Client: The target is a DUF5615 domain-containing protein: MARLYANENFPFPVVVALRKLGHDVLTSQDAGNAGRAVPDEEVLKFAIAQGRILLTINRKHFIKLHRVSAKHAGIIVCTYDPDFVGQANRIAVFLQTHAPLDNELIRINRPV

The starting nanobody, numbered sequentially, is: AVQLQASGGGFVQPGGSLRLSCAASGFTISTDTMGWFRQAPGKEREFVSYISSRRGPPYYADSVKGRFTISRDNSKNTVYLQMNSLRAEDTATYYCAKTSMILYNVDEDDFDYWGQGTQVTVSS

Structure prediction before any mutation:
């Protein structure tokens, strides 16, 4: 079981699937941050403060933030994938085989 | 400055072997994912292999699995590609590349920096 924070634009069906697989996923709506245009720096700060791995589809800005400071519980950046159950399964398999993800930037691409 | 220097290419007969080297400077390969790609004339560049900064097996394209072995020597900051049982279709310019990300399923667009290539020619 991993503790995750899904930022605002992360597909909610993937969150539901991850929760069914036994993971503790907090969403931006759960945290009261939805609809507030929270800067990505503050999204990452929140995930760090919660001890949660950040889940996002926003690649560019979080790569930049990671290069400034790798000190975090992990960042998982996914390619958007309309196969939501498949995406949740790929994330879950990755977590099972590679945790802990402290200080790591992870890119999960769609299957070719 | 990040530099990747690929070497070890050459001419070889079918069934032969070559070992490519990718000497890195400006970063430490132990913290990055290192990959090999190749491009034959008139074709798109294709993935060959990568080795992650994390523990675990390297990953290979199906076309080279069982014939090629990627490895790293962190003390020399160098990545290798051992190519055995070479075939005419392995003829290409081979490029090494790196990314600071840990990848699940490869996409060449995730690689940040690319070395110059080394030519491999497999011909009778």

Consultant: Every structure and binding effect discussed here is inferred by computation rather than measured.

Client: Binder Ile102, in CDR3, rests against target Phe94, Glu104 and Ile106, and pairs its backbone with Leu105 and Arg107. With I102E, should we expect improvement?

Consultant: No, expect a decline. No reliable pose emerges, so the new contacts are unknown. Placing a charge between hydrophobic side chains and beside target Glu104 is probably costly. The starting design remains our reference.

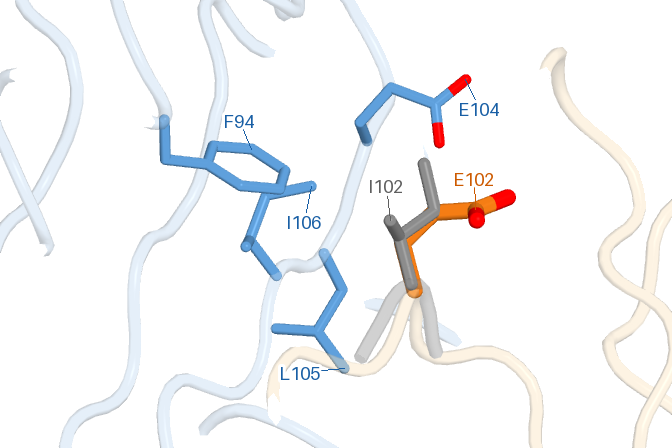
Binder edit I102E, old side chain gray and new orange, with target Phe94, Glu104 and Ile106 in blue. Dashes in these pictures mark polar contacts in a single prediction; the text follows the consensus of the predictions, so the two can differ.

Client: Binder Tyr104 lies against target Arg90, Phe94 and Ile108, sharing Phe94 with binder Ile102. What happens to affinity with I102F and Y104E?

Consultant: Predicted affinity falls sharply, and the candidate cannot be placed with confidence. Phenylalanine may crowd its site, while glutamate gives up aromatic packing. Either could be responsible.

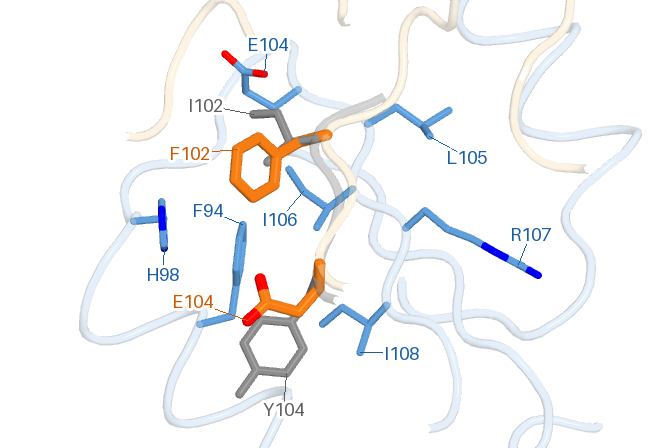
I102F and Y104E near target Phe94, Ile106 and Ile108.

Client: Binder Met101 touches target Ile63, Leu105 and Arg107, next to the patch under binder Ile102. Binder Ile29 and Pro58 make no lasting contact. Are I29V, P58T, M101L and I102V likely to harm binding?

Consultant: Yes, harm is predicted, with the pose uncertain. These edits are mild, but valine may underfill the patch, or leucine may fit less well than flexible methionine.

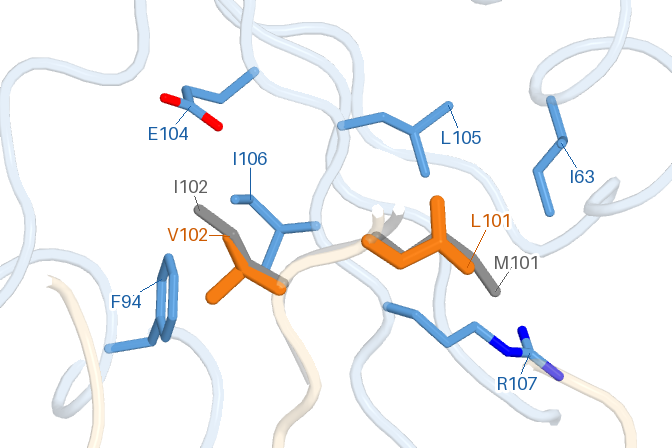
I102V and M101L near target Ile63, Phe94 and Leu105.

Client: Binder Asp110 forms salt bridges with target Arg59 and Arg107 and a hydrogen bond with Asn109. Should we expect D110G to help?

Consultant: No, expect a large decline, without a dependable pose. Glycine removes the carboxylate that matches those positive charges and may also loosen the loop.

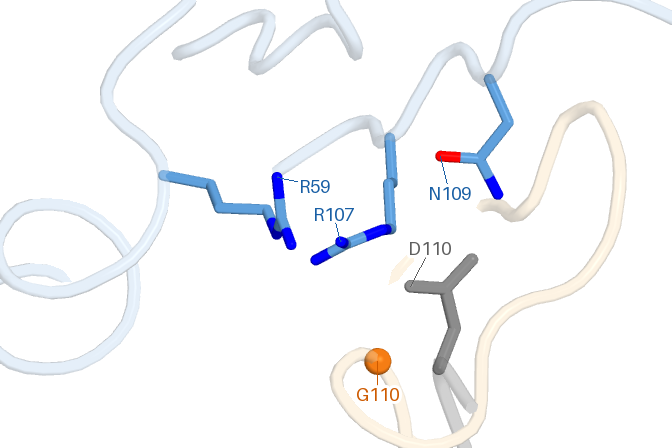
D110G with target Arg59, Arg107 and Asn109.

Client: Binder Asn105 hydrogen-bonds to target Asn109, and binder Ile102 sits on target Phe94 and Ile106. What do I102L and N105S do to affinity?

Consultant: Computed affinity drops steeply, leaving the contacts unresolved. Leucine branches differently from isoleucine, and serine has less reach than asparagine, so either may spoil a close fit.

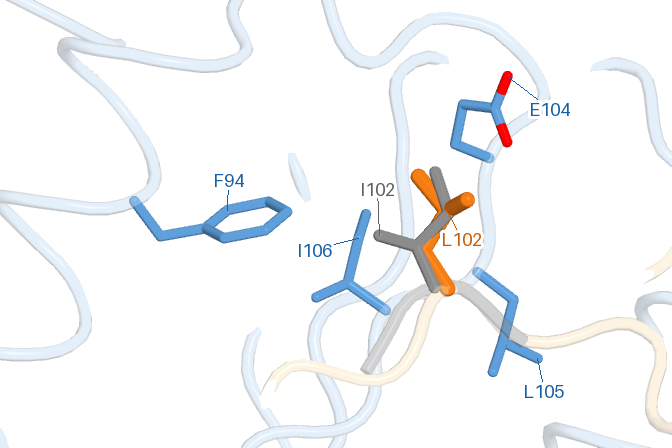
I102L beside target Phe94, Glu104 and Ile106.

Client: Is N105H alone likely to be harmful, given those hydrogen bonds to target Asn109?

Consultant: No, it is predicted to be neutral, so the reference stays. His105 keeps the bond from its own backbone, loses the one to the target's backbone, and touches target Asn109, Arg110 and Pro111. The added packing may offset the lost bond.

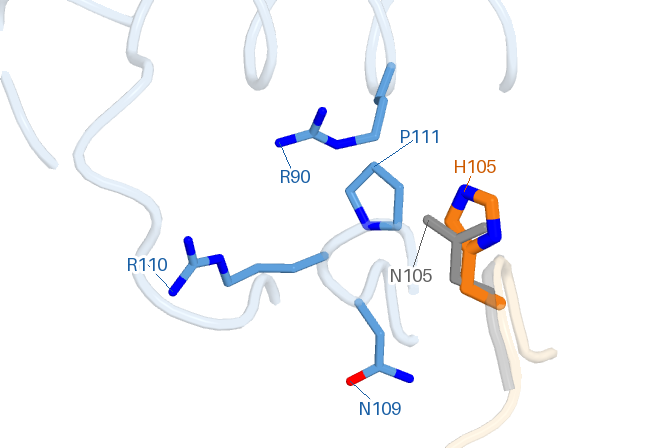
N105H beside target Asn109, Arg110 and Pro111.

Client: Binder Arg54, in CDR2, bridges to target Glu104 and bonds to the backbone of His98 and Pro100. Suppose R54L joins I102H and Y104F, at the contacts with target Phe94, and D110E, at the bridges to target Arg59 and Arg107. Should the binder improve?

Consultant: No, expect a severe decline, with no trustworthy pose. A lost salt bridge or a polar histidine on a hydrophobic patch could contribute, but the edits cannot be separated.

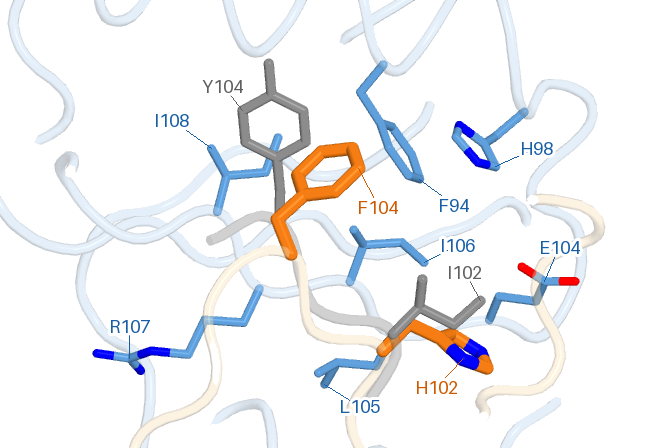
I102H and Y104F near target Phe94, Ile106 and Ile108.

Client: What happens to affinity when N105F replaces the asparagine that bonds to target Asn109?

Consultant: Predicted affinity rises, and this candidate becomes the reference. Phe105 keeps its backbone bond to target Asn109 and lies against Arg90, Asn109, Arg110 and Pro111. Its ring is larger and less polar than histidine's, which probably lets it cover this surface better.

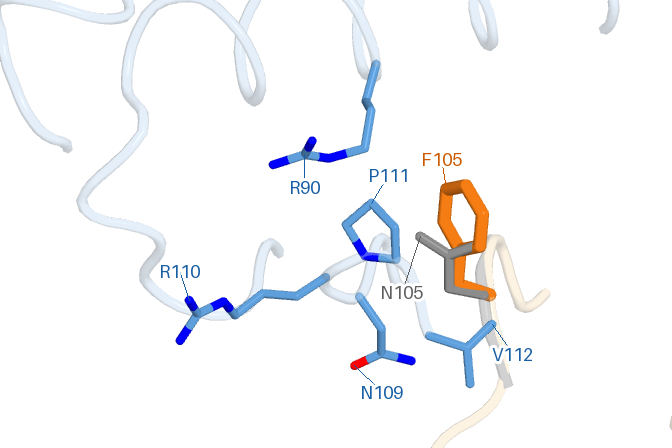
N105F among target Arg90, Asn109, Arg110 and Pro111.

Client: Binder Asp112 pairs with target Arg67, as binder Asp110 does with target Arg59 and Arg107. Are D110N and D112W likely to hurt?

Consultant: Yes, serious harm is predicted, and no clear pose appears. Both edits remove negative charges facing arginines, which plausibly explains it.

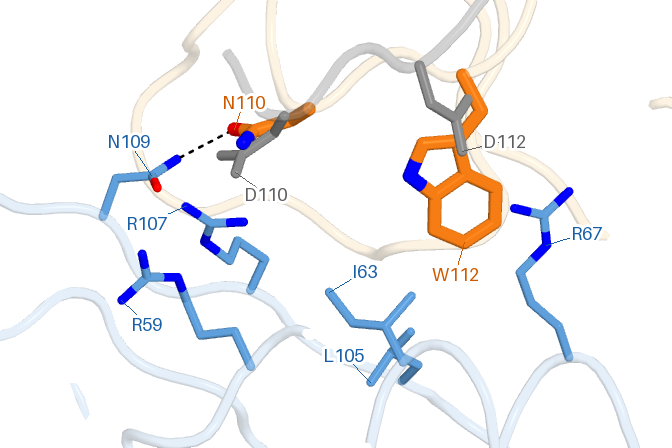
D110N and D112W with target Arg59, Arg67 and Arg107.

Client: F105Y alters the ring against target Arg90 and Pro111, and D110Q the acid facing target Arg59 and Arg107. Should we expect a gain?

Consultant: No, expect a large loss, with the geometry unsettled. Neutralizing binder Asp110 is the likelier cause, given D110G, although tyrosine's hydroxyl is not tested alone.

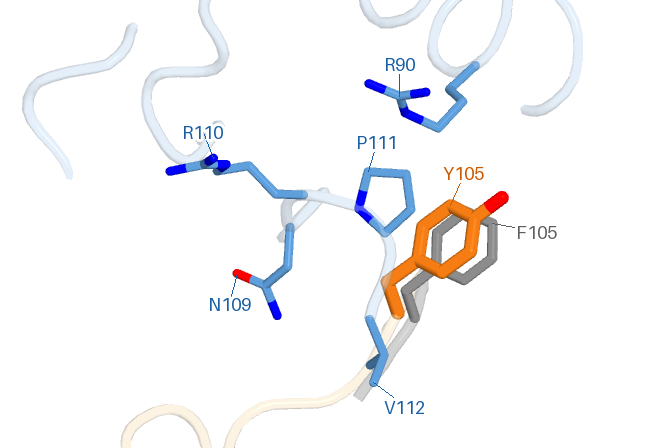
F105Y near target Arg90, Asn109 and Pro111.

Client: Binder Tyr104 pairs its backbone with target Arg107 and Asn109, and binder Phe105 also bonds to that asparagine. How does affinity respond to Y104N and F105P?

Consultant: It is predicted to fall steeply, and no convincing pose is found. Both rings disappear, and proline, lacking an amide hydrogen, may disrupt the backbone pairing.

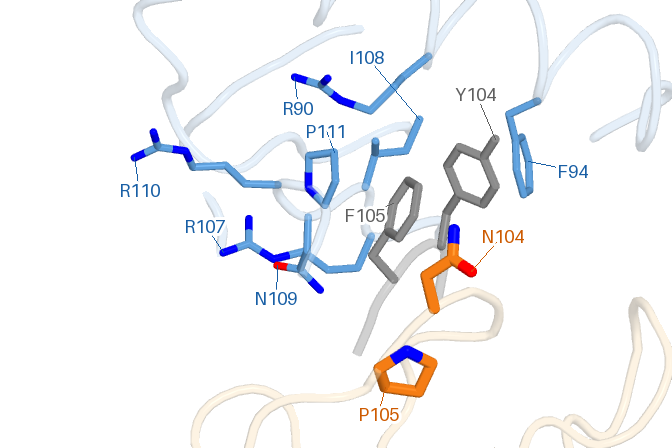
Y104N and F105P laid onto the reference pose, with target Arg90, Phe94 and Asn109.

Client: Binder Leu103 touches only target Arg107. Is L103F likely to be harmful?

Consultant: Yes, it is expected to be very harmful. No reliable contacts are available to explain why. Perhaps the ring crowds target Arg107, which several binder residues share.

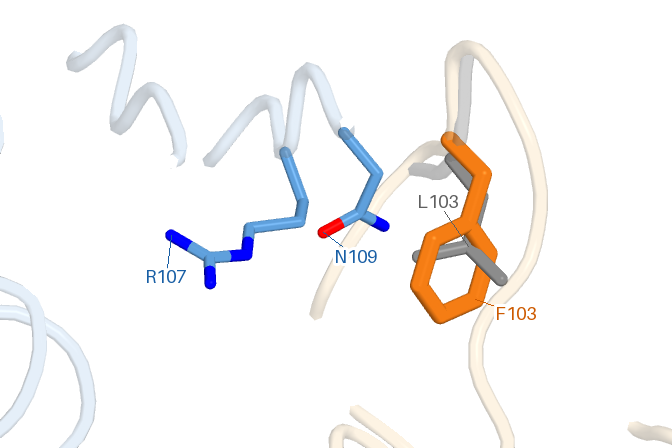
L103F beside target Arg107 and Asn109.

Client: Binder Leu103 and Asp110 both meet target Arg107, while binder Tyr104 and Asp112 meet target Phe94 and Arg67, respectively. Should L103W, Y104F, D110Y and D112Y improve things?

Consultant: No, expect a major decline, with the placement in doubt. Aromatic bulk probably cannot replace the salt bridges, and tryptophan may repeat the trouble with L103F.

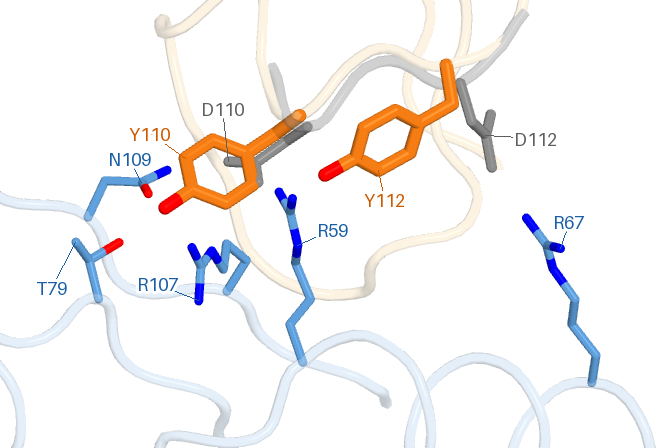
D110Y and D112Y laid onto the reference pose, with target Arg59, Arg67 and Arg107.

Client: Binder Ile102 nestles against target Phe94 and Ile106, while binder Asp107 only grazes target Asn109. What happens to affinity with I102W and D107F?

Consultant: Modelled affinity falls a long way, and the pose is unresolved. Tryptophan may be too large for the isoleucine's site, though D107F could contribute.

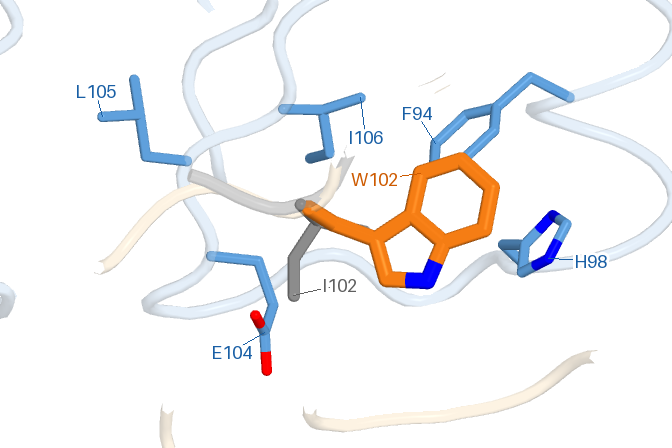
I102W near target Phe94, His98 and Ile106.

Client: Binder Ser100 just brushes target Arg67 and Leu105. Is S100E likely to be harmful together with D107N, at the glancing contact with target Asn109?

Consultant: No, a benefit is predicted, and both edits enter the reference. Glu100 lies along target Arg67 and forms a salt bridge with it, while binder Asn107 still hardly reaches target Asn109. The new charge pair is a plausible reason, though neither edit is isolated.

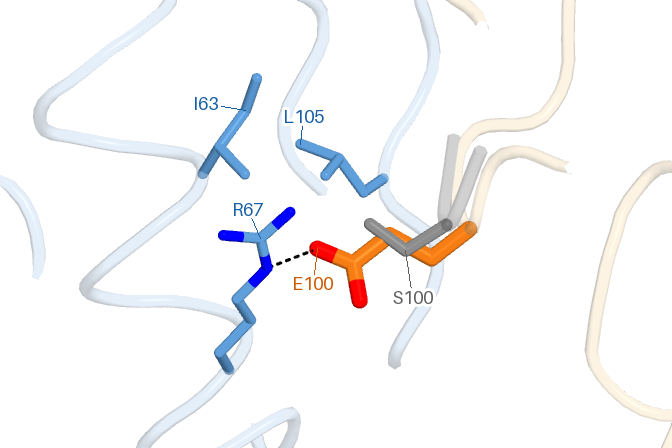
S100E with target Ile63, Arg67 and Leu105.

Client: E100R changes that partner of target Arg67, and M101T the methionine against target Ile63, Leu105 and Arg107. Should we expect improvement?

Consultant: No, expect a steep decline, without a credible pose. Arginine probably repels target Arg67, and threonine offers less hydrophobic reach.

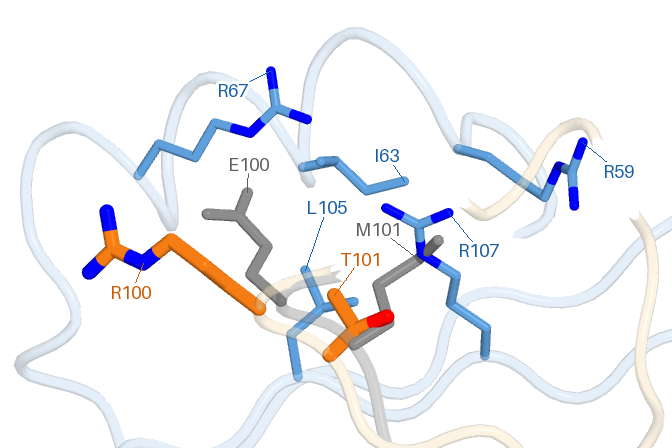
M101T and E100R near target Ile63, Arg67 and Leu105.

Client: Binder Met101 still has those contacts, whereas binder Asp32, Pro57 and Glu108 have no persistent ones. What happens to affinity with D32N, P57I, M101W and E108A?

Consultant: Predicted affinity rises, and all four carry forward. Trp101 keeps methionine's partners and adds target Lys60, Val77 and Ile106, while the other three still make no steady contact. Binder Arg55 now leans on target His98, binder Asp110 switches a salt bridge from target Arg59 to Lys60, and binder Asp109 loses its backbone bond to target Arg59. Tryptophan may fill its site more fully, but the gain belongs to the whole set.

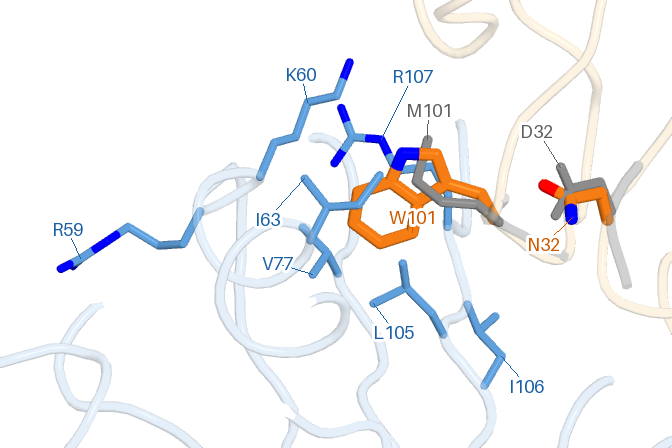
M101W and D32N, with target Lys60, Ile63, Val77 and Ile106.

Client: Binder Arg54 now touches target Glu104 and forms a salt bridge with it, and binder Gly56 has no stable contact. Are R54K and G56S likely to be harmful?

Consultant: No, they are predicted to help, and both are kept. Lys54 retains the bridge, touches target His98, and restores the starting bonds to the backbone of His98 and Pro100. Binder Ser56 makes no lasting contact, and binder Arg55 loses its packing and hydrogen bond with target His98. Lysine may fit better here, or serine may steady the loop.

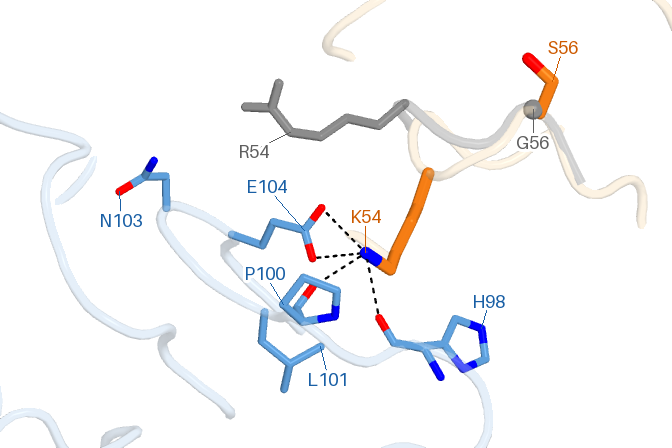
R54K and G56S near target His98, Pro100 and Glu104.

Client: Which candidate is best overall?

Consultant: That last one, predicted to bind far better than the start: AVQLQASGGGFVQPGGSLRLSCAASGFTISTNTMGWFRQAPGKEREFVSYISSKRSIPYYADSVKGRFTISRDNSKNTVYLQMNSLRAEDTATYYCAKTEWILYFVNADDFDYWGQGTQVTVSS

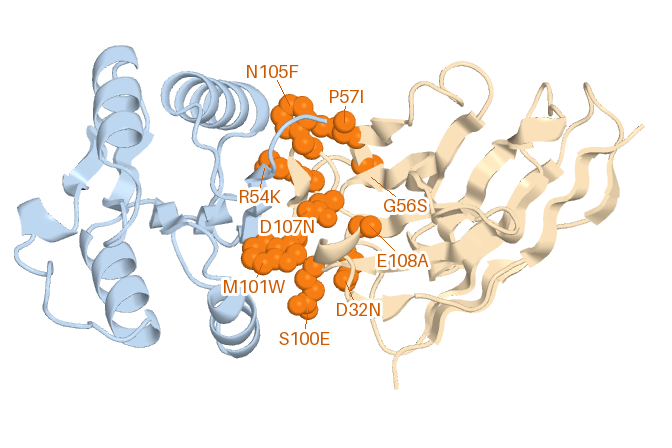
The final complex, target pale blue and binder pale orange, with side chains that differ from the start as orange spheres.

Client: What does this target want from a binder?

Consultant: The predictions favor a CDR3 that pairs its backbone with the target strand from Leu105 to Asn109, through binder Ile102 and Tyr104. Keep those hydrophobic side chains against target Phe94, with Leu103 between them in the binder. Every candidate replacing one fares worse, though most carry other edits too.

On either side, they favor aromatic rings: binder Trp101 against target Ile63 and Val77, and binder Phe105 against target Arg90 and Pro111. Only the phenylalanine's benefit is isolated.

Around that core, they favor complementary charges. Binder Asp110 faces target Lys60 and Arg107, binder Glu100 and Asp112 face target Arg67, and binder Lys54 faces target Glu104.

In the binder, they argue most directly against an acid at 102, an aromatic ring at 103 and losing Asp110. Combined edits also caution against a positive charge at 100, a small or acidic residue at 104 and proline at 105.